A phenylalanine on a loop marked one side of the binding site on the PRC barrel domain of ribosome maturation factor RimM from Bartonella henselae. Beside it ran largely hydrophobic strands that also carried a lysine and a glutamate. The starting binder, a helical protein of 92 residues, met this surface mainly through helices 1, 3 and 5. All structures and binding effects here were computed, and none is an experimental finding.

Target sequence: EDEFYQVDLIGLRVQDCTGRILGEVSGLFNFGAGDLLEMRLNTGKTVLIPFSKAAVLEVCIASGFLVVDPVAAG

Starting binder: SYFQKKGLKVVKDLIDDDDKKAIKAIEEAIDEIIDYVEKNDAKDDKDALNGALMLSLQADNFNDIEAKKKQETLKKLFGKKFEEGMEIIKNQ

Predicted complex (target, then binder):
Amino acid sequence: EDEFYQVDLIGLRVQDCTGRILGEVSGLFNFGAGDLLEMRLNTGKTVLIPFSKAAVLEVCIASGFLVVDPVAAG
Amino acid sequence: SYFQKKGLKVVKDLIDDDDKKAIKAIEEAIDEIIDYVEKNDAKDDKDALNGALMLSLQADNFNDIEAKKKQETLKKLFGKKFEEGMEIIKNQ
């Protein structure tokens, strides 16, 4: 089961497949078509991605990070 | 989730900090949503709403005048669903 609580996700480090730190998780939303993960990037920009297996490859709550791949989602 | 994928492709441009490319892609993707919803009377399409919210939040990184005008059109098309979604995201 892939159910995650918002309190467990907010603050996780966001990294890409190479381990580069991109930012941190700042929110989780659902407006009727699945979960959207909000990230605050290190540049100060805020973005939303689908919280799907295509866009979010790994969630490691115990280690404090998750892995995204926005290029492969296309 | 066609429109969610459009929103996701813009994220790479934002990660790469390529503002010019990101702004252009956001504006084009919002236009595509508007056209789809108007042509199909698709104000209840949840994927289109998610895409509209994703792209509008991402546009707000830039204070882009054209995207703000398009957001007013999204507000007219989706109504309270769009307004409430944006408020929830921004008041976090």
């Amino acid at each position: 089961e892939d159910e995650f609580y918002q309190v467990d996700l907010i603050g996780l480090r966001v990294q890409d497949c190479t381990g580069r730190i991109l930012g941190e998780v700042s929110g989780l939303f659902n407006f009727g078509a699945g979960d959207l993960l909000e990230m605050r990037l290190n540049t100060g920009k805020t973005v939303l991605i689908p919280f799907s297996k295509a866009a979010v490859l790994e969630v490691c709550i115990a280690s404090g990070f998750l892995v995204v791949d926005p290029v492969a989602a296309g | 989730s066609y429109f969610q994928k459009k929103g996701l492709k813009v994220v790479k441009d934002l990660i790469d900090d390529d503002d010019k490319k990101a702004i252009k892609a956001i504006e084009e993707a919002i236009d595509e949503i508007i056209d789809y919803v108007e042509k199909n009377d698709a104000k209840d399409d949840k994927d289109a709403l998610n895409g509209a919210l994703m792209l509008s939040l991402q546009a707000d990184n830039f204070n882009d005048i054209e995207a703000k005008k398009k957001q007013e059109t999204l507000k007219k098309l989706f109504g309270k669903k769009f307004e409430e979604g944006m408020e929830i995201i921004k008041n976090q």

Each step changed the binder and was compared with the best design so far.

## Step 1: positions 19 and 49

Asp19Lys/Leu49Glu was likely a setback for predicted binding. Asp19 in helix 2 lost its salt bridge to target Lys45, as did binder Asp17, while Glu49 in helix 3 gained packing on target Ala33. Replacing an acid with a lysine near another lysine plausibly hurt. The starting design was kept.

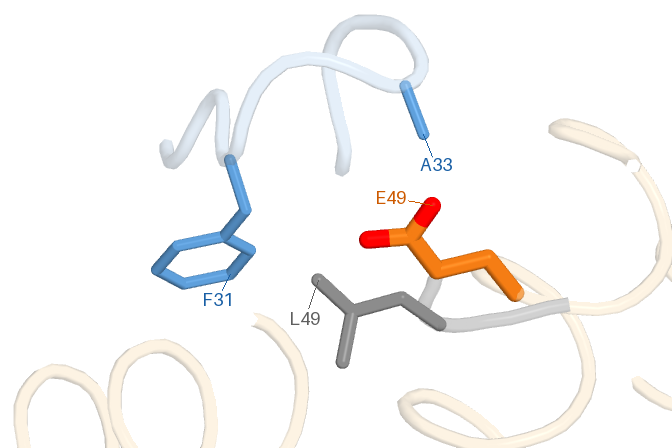
Leu49Glu near target Phe31 and Ala33, with the old side chain gray, the new one orange and target residues blue. Here and below, any dashes link polar atoms that lie close in one sampled model; only those that persist from model to model count as bonds in the text.

## Step 2: positions 8 and 67

Leu8Tyr/Ala67Leu was predicted to be favorable for binding and was carried forward. In helix 1, tyrosine kept leucine's contacts with target Ile49, Pro50, Ala55, Pro70 and Ala73, and added a hydrogen bond to the target's Asp69 backbone. Position 67 made no steady contact, so the ring and its hydroxyl seemed the likelier source of the gain.

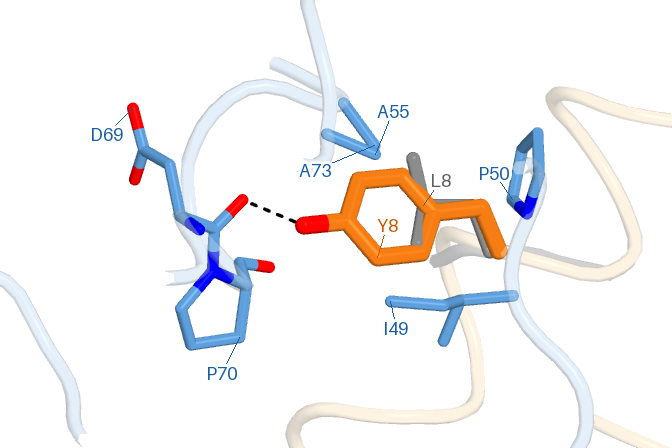
Leu8Tyr among target Ile49, Pro50, Ala55, Asp69, Pro70 and Ala73.

## Step 3: positions 9 and 53

Our calculations indicated that Lys9Met/Leu53Asn strongly disfavored complex formation, and it was dropped. Met9 only grazed target Ala73, where lysine had packed. In helix 3, the polar Asn53 gave up leucine's contact with target Phe31, probably leaving that ring less covered.

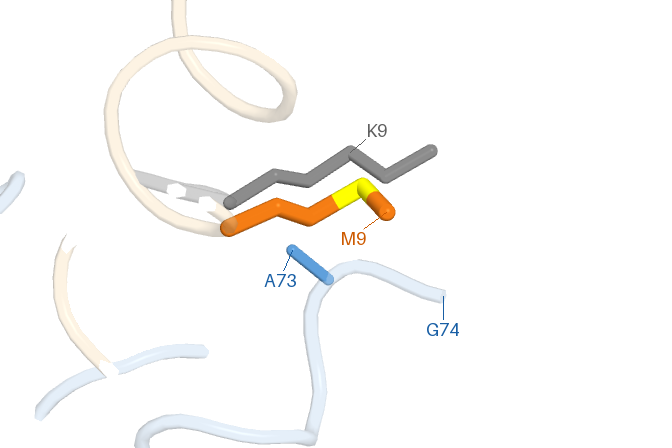
Lys9Met near target Ala73 and Gly74.

## Step 4: positions 15 and 47

Predicted binding by the Ile15Val/Asp47Ser variant trailed that of the best design so far. The shorter valine in helix 1 still met target Leu22 and Leu41 but no longer reached Pro70, suggesting an underfilled hydrophobic patch. Binder position 47 stayed marginal to the interface.

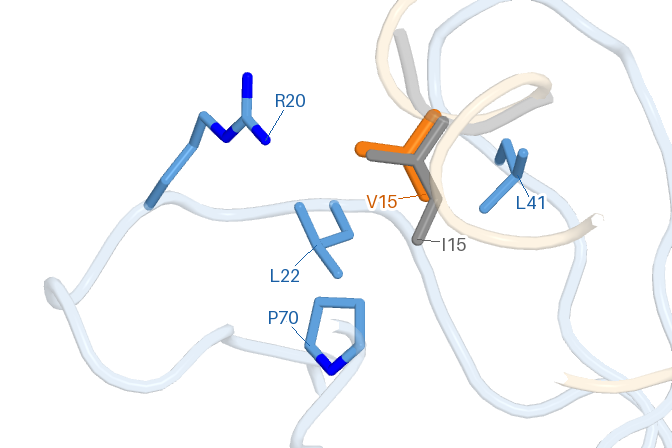
Ile15Val with target Arg20, Leu22, Leu41 and Pro70.

## Step 5: positions 17 and 57

Against the target, the Asp17Gly/Leu57Lys variant was predicted to perform better, and it became the best design so far. Lys57 in helix 3 preserved leucine's packing on target Thr46, Val47 and Leu48, adding a salt bridge to Glu38 and a hydrogen bond to Thr46. A long nonpolar stem with a charged tip suited this mixed surface, apparently outweighing the bridge to target Lys45 lost with Asp17.

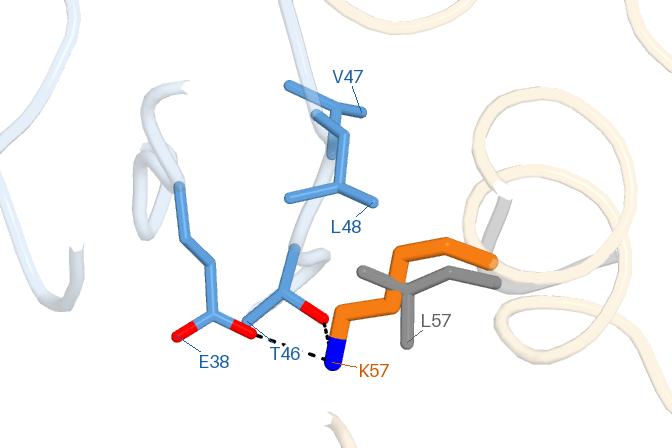
Leu57Lys with target Glu38, Thr46, Val47 and Leu48.

## Step 6: positions 14 and 58

Leu14Ile/Gln58Tyr weakened predicted affinity and was set aside. Ile14 still lay against target Lys45 and Val47, and Tyr58 retained glutamine's hydrogen bond to the target's Leu48 backbone. However, binder Met54 and Lys57 lost some packing, perhaps because the bulky ring disturbed the seating of helix 3.

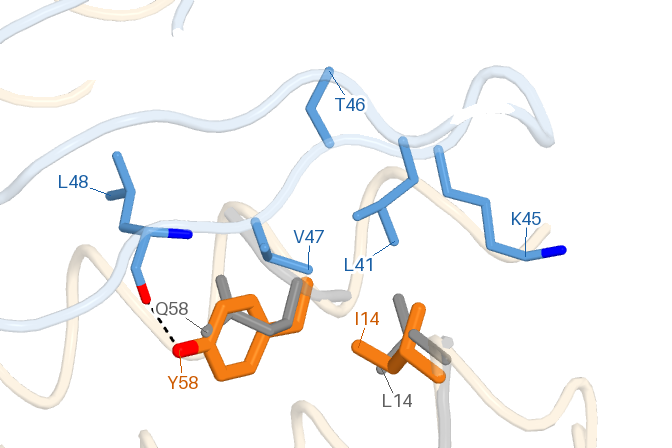
Gln58Tyr and Leu14Ile beside target Lys45, Val47 and Leu48.

## Step 7: positions 5 and 8

Lys5Leu/Tyr8Met was likely a setback in the model. Leu5 gained packing on target Ala73, and Met8 covered most of tyrosine's patch but lost all contact with target Asp69. This fitted a role for tyrosine's reach and hydroxyl, and Tyr8 stayed.

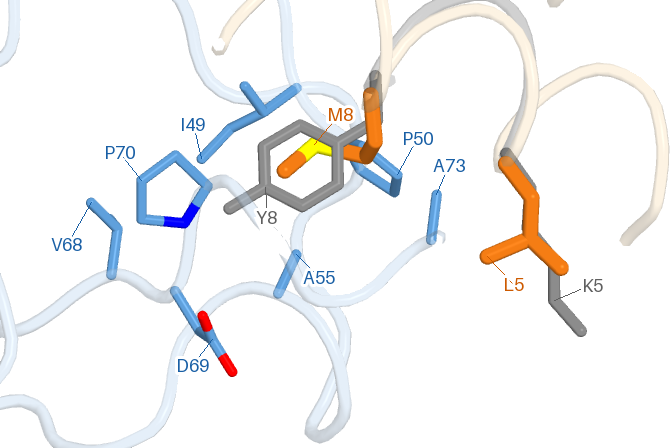
Tyr8Met and Lys5Leu near target Pro50, Asp69, Pro70 and Ala73.

## Step 8: positions 8 and 61

Tyr8Phe/Asn61Glu was predicted to be highly unfavorable for binding. Phenylalanine packed as tyrosine had but could not hydrogen-bond to target Asp69. Glu61 in helix 3 bonded to target Thr46, though no longer through its backbone, and binder Asp19 lost its bridge to target Lys45. Either change could have been responsible.

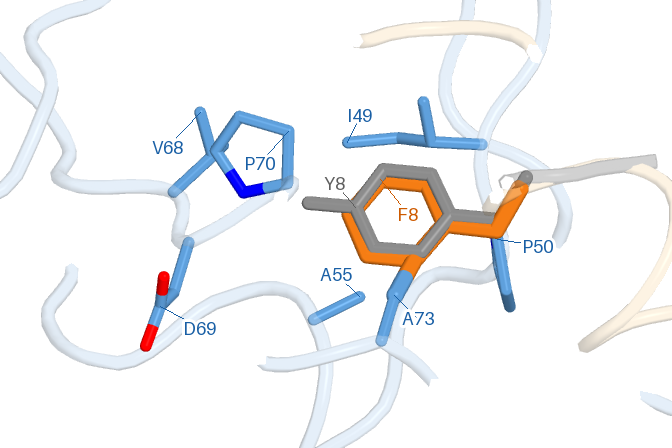
Tyr8Phe among target Ile49, Pro50, Asp69 and Pro70.

## Step 9: positions 53 and 57

Our calculations indicated that Leu53Lys/Lys57Met strongly disfavored complex formation. Lys53 still touched target Phe31, but the uncharged Met57 left target Glu38 and Thr46, resting on Phe31 and Leu48. The binder shifted and Tyr8 lost its hydrogen bond, suggesting that Lys57 had helped hold it in place.

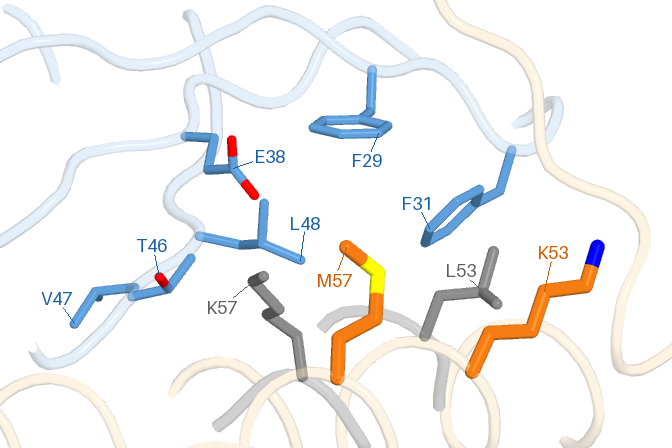
Lys57Met and Leu53Lys near target Phe31, Glu38, Thr46 and Leu48.

## Step 10: positions 49 and 50

Predicted binding by the Leu49Phe/Asn50Val variant surpassed that of the best design so far, and both changes were kept. In helix 3, Val50 traded asparagine's hydrogen bond to the target's Ala33 backbone for packing on Ala33 and Leu36. Phe49 merely brushed target Phe31. Better nonpolar cover of this loop was a plausible explanation.

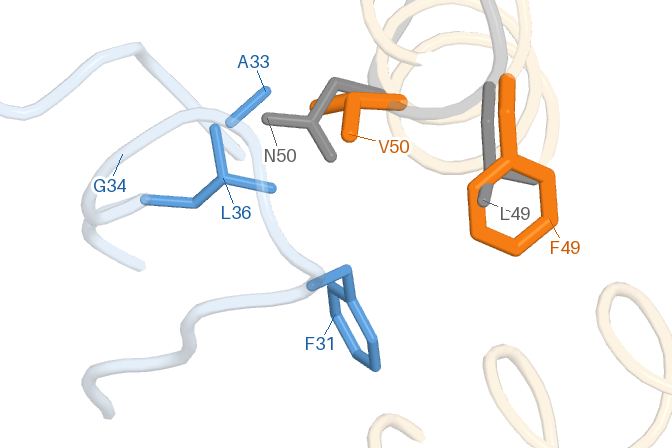
Asn50Val and Leu49Phe beside target Phe31, Ala33 and Leu36.

## Step 11: positions 14 and 89

Against the target, the Leu14Met/Ile89Met variant was predicted to perform on par with the best design so far, and it was not adopted. Met14 retained target Lys45 and Val47, while Met89 in helix 5 retained target Phe29, Phe31 and Leu48. Flexible hydrophobic side chains seemed acceptable at both positions.

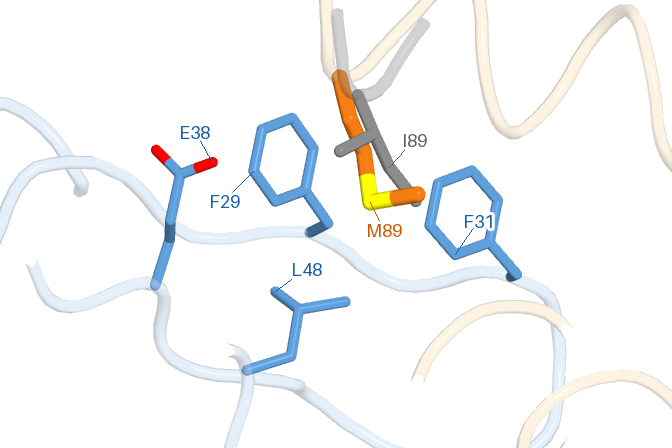
Ile89Met with target Phe29, Phe31, Glu38 and Leu48.

## Step 12: positions 54 and 88

Met54Asp/Ile88Phe sharply weakened predicted affinity. Met54 in helix 3 had spanned target Leu36, Leu48, Ile49 and Pro50, whereas aspartate scarcely reached Leu48. A short, charged side chain was presumably ill suited to this hydrophobic center. Phe88 also lost isoleucine's contact with target Phe29.

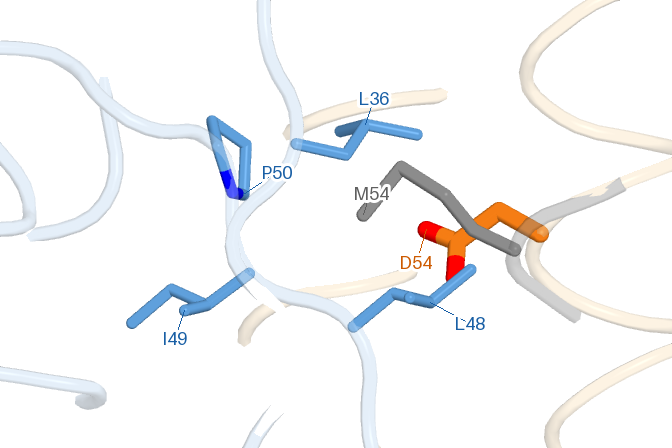
Met54Asp facing target Leu36, Leu48, Ile49 and Pro50.

## Step 13: positions 53 and 62

Leu53Lys/Phe62Leu was likely a setback for modelled binding. Lys53 maintained contact with target Phe31 but brought a charge to a nonpolar spot. In the loop after helix 3, Leu62 lost phenylalanine's packing on target Lys45. Both may have contributed.

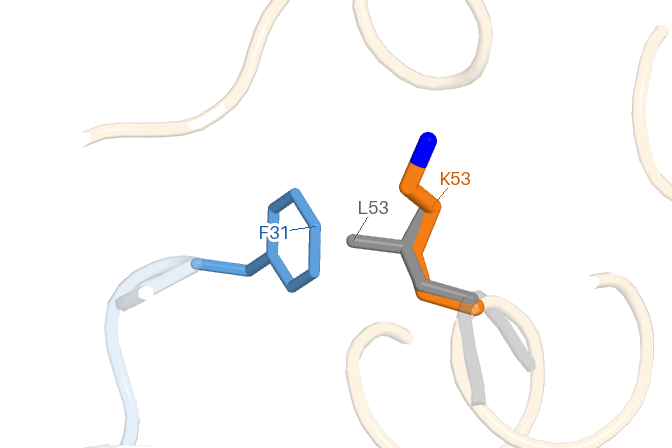
Leu53Lys against target Phe31.

## Step 14: positions 54 and 58

Met54Tyr/Gln58Val was predicted to be very unfavorable for binding. Tyr54 gained target Phe31 and a hydrogen bond to the Leu48 backbone but abandoned Ile49 and Pro50. Val58 lost glutamine's packing and hydrogen bond alike. Binder Tyr8 also lost contacts, hinting that the rigid ring at 54 fitted poorly.

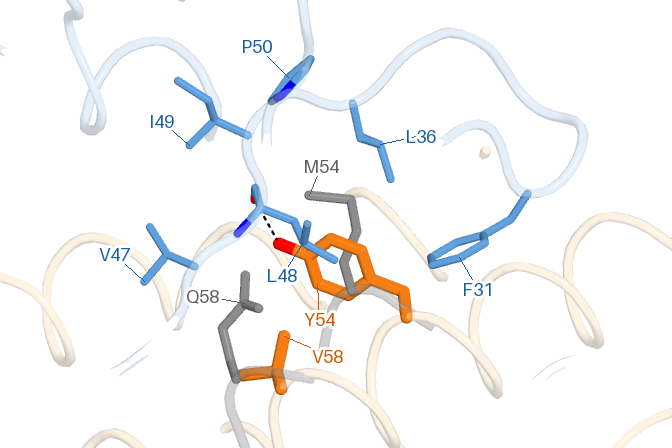
Met54Tyr and Gln58Val near target Phe31, Leu36, Val47, Leu48 and Pro50.

## Step 15: positions 57 and 89

Our calculations indicated that Lys57Leu/Ile89Pro strongly disfavored complex formation. Leu57 lost the polar links to target Glu38 and Thr46. Proline, which tends to disrupt helices, lost all of isoleucine's contacts with target Phe29, Phe31 and Leu48. The binder shifted on the target.

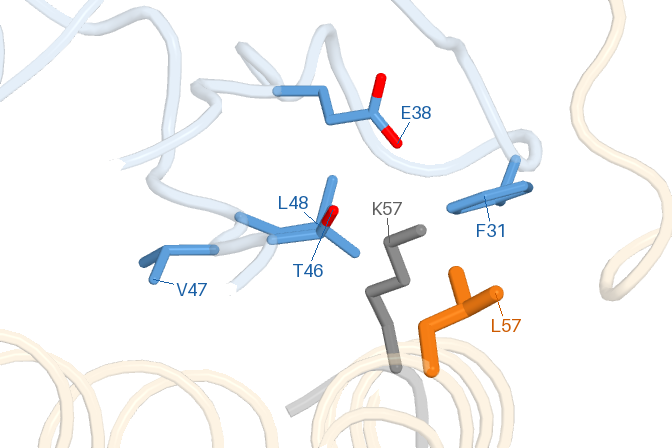
Lys57Leu near target Phe31, Glu38, Thr46 and Leu48.

## Step 16: positions 61 and 89

Predicted binding by the Asn61Gln/Ile89Leu variant trailed far behind that of the best design so far. Gln61 kept the hydrogen bond to the target's Thr46 backbone, and Leu89 kept isoleucine's partners. Binder Lys57 lost some packing, but the contacts did not explain so large a drop.

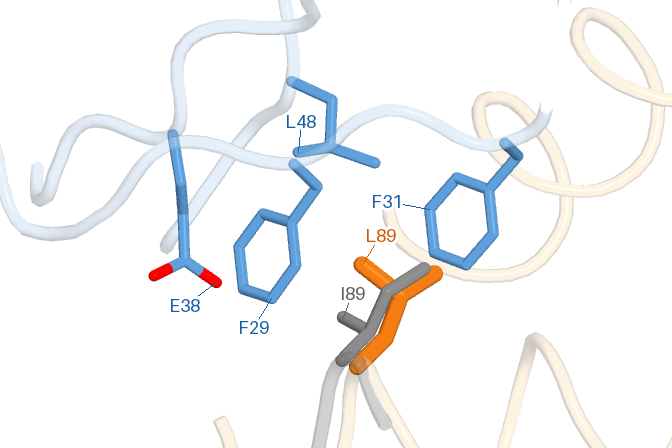
Ile89Leu with target Phe29, Phe31, Glu38 and Leu48.

## Step 17: positions 54 and 58

Against the target, the Met54Val/Gln58Met variant was predicted to perform far worse than the best design so far. Val54 reached only target Leu48, suggesting that hydrophobicity without length was insufficient. Met58 packed on target Val47 and Leu48 but lacked glutamine's backbone hydrogen bond.

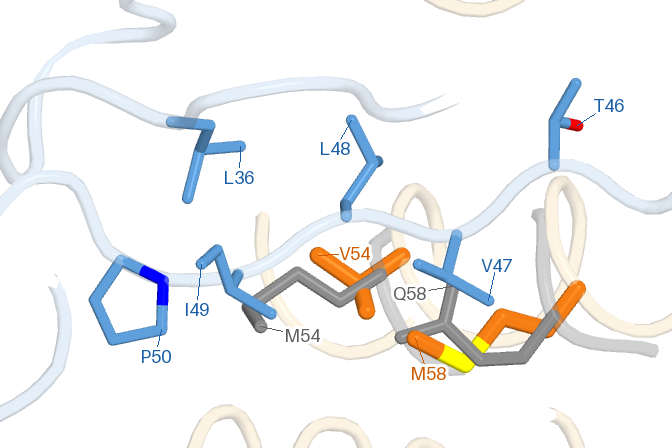
Met54Val and Gln58Met facing target Leu36, Val47, Leu48 and Pro50.

## Step 18: positions 57 and 61

Lys57Met/Asn61Glu greatly weakened predicted affinity. Met57 reproduced lysine's packing without its salt bridge or hydrogen bond. Glu61 held onto the target's Thr46 backbone, but binder Gln58 lost its bond to target Leu48. Packing alone seemed inadequate at 57, though the glutamate may have shared the blame.

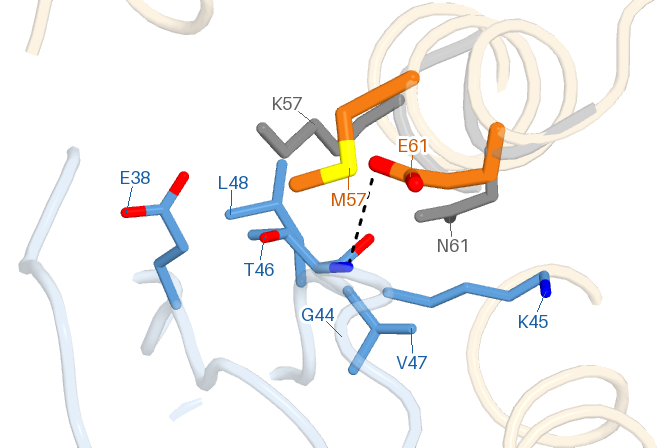
Lys57Met and Asn61Glu near target Glu38, Lys45, Thr46 and Leu48.

## Step 19: positions 49 and 57

Phe49Ile/Lys57Leu was likely a setback for predicted binding. Ile49 in the binder lost phenylalanine's faint contact with target Phe31. Leu57 packed on target Thr46 and Leu48 but had no charge to pair with Glu38, which probably mattered more.

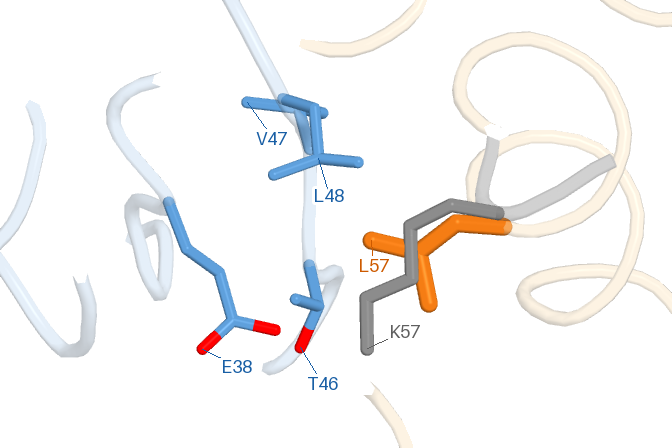
Lys57Leu with target Glu38, Thr46, Val47 and Leu48.

## What the predictions favored

The best design overall came from step 10 and carried Leu8Tyr/Asp17Gly/Leu49Phe/Asn50Val/Leu57Lys/Ala67Leu. It was predicted to bind far better than the start, with a confidently modelled interface.

Final binder: SYFQKKGYKVVKDLIDGDDKKAIKAIEEAIDEIIDYVEKNDAKDDKDAFVGALMLSKQADNFNDIELKKKQETLKKLFGKKFEEGMEIIKNQ

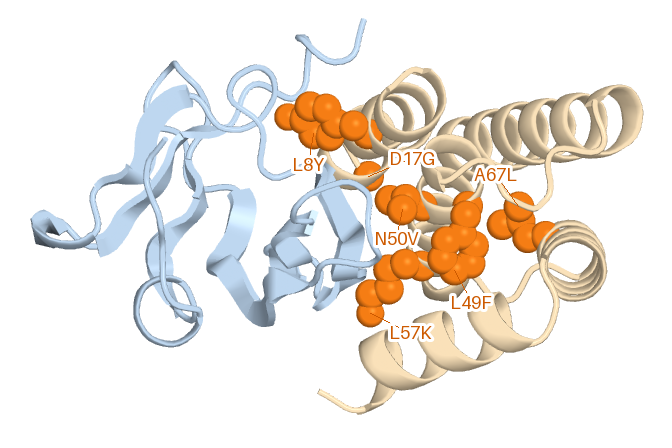
The final complex, with the target pale blue, the binder pale orange and side chains that differ from the start as orange spheres.

Because changes came in pairs, individual preferences remained inferences. The predictions favored a hydrophobic core: a long, flexible Met54 over target Leu36, Leu48 and Pro50, Val50 against target Ala33 and Leu36, and Ile15 reaching target Pro70. Binder Leu53, Ile88 and Ile89 covered target Phe31.

Around that core, they favored well-placed polar groups. Binder Tyr8 combined ring packing with a hydrogen bond to the target's Asp69 backbone, and Lys57 paired with target Glu38. Binder Gln58 and Asn61 bonded to the target's strand backbone at Leu48 and Thr46, while Asp19 and Phe62 attended to target Lys45.

The calculations argued against short or bulky replacements at binder position 54, polar residues at 53, proline at 89 and lysine at 19. Variants that lengthened Asn61, replaced Gln58, or stripped the hydroxyl from Tyr8 or the charge from Lys57 were all predicted to bind less well.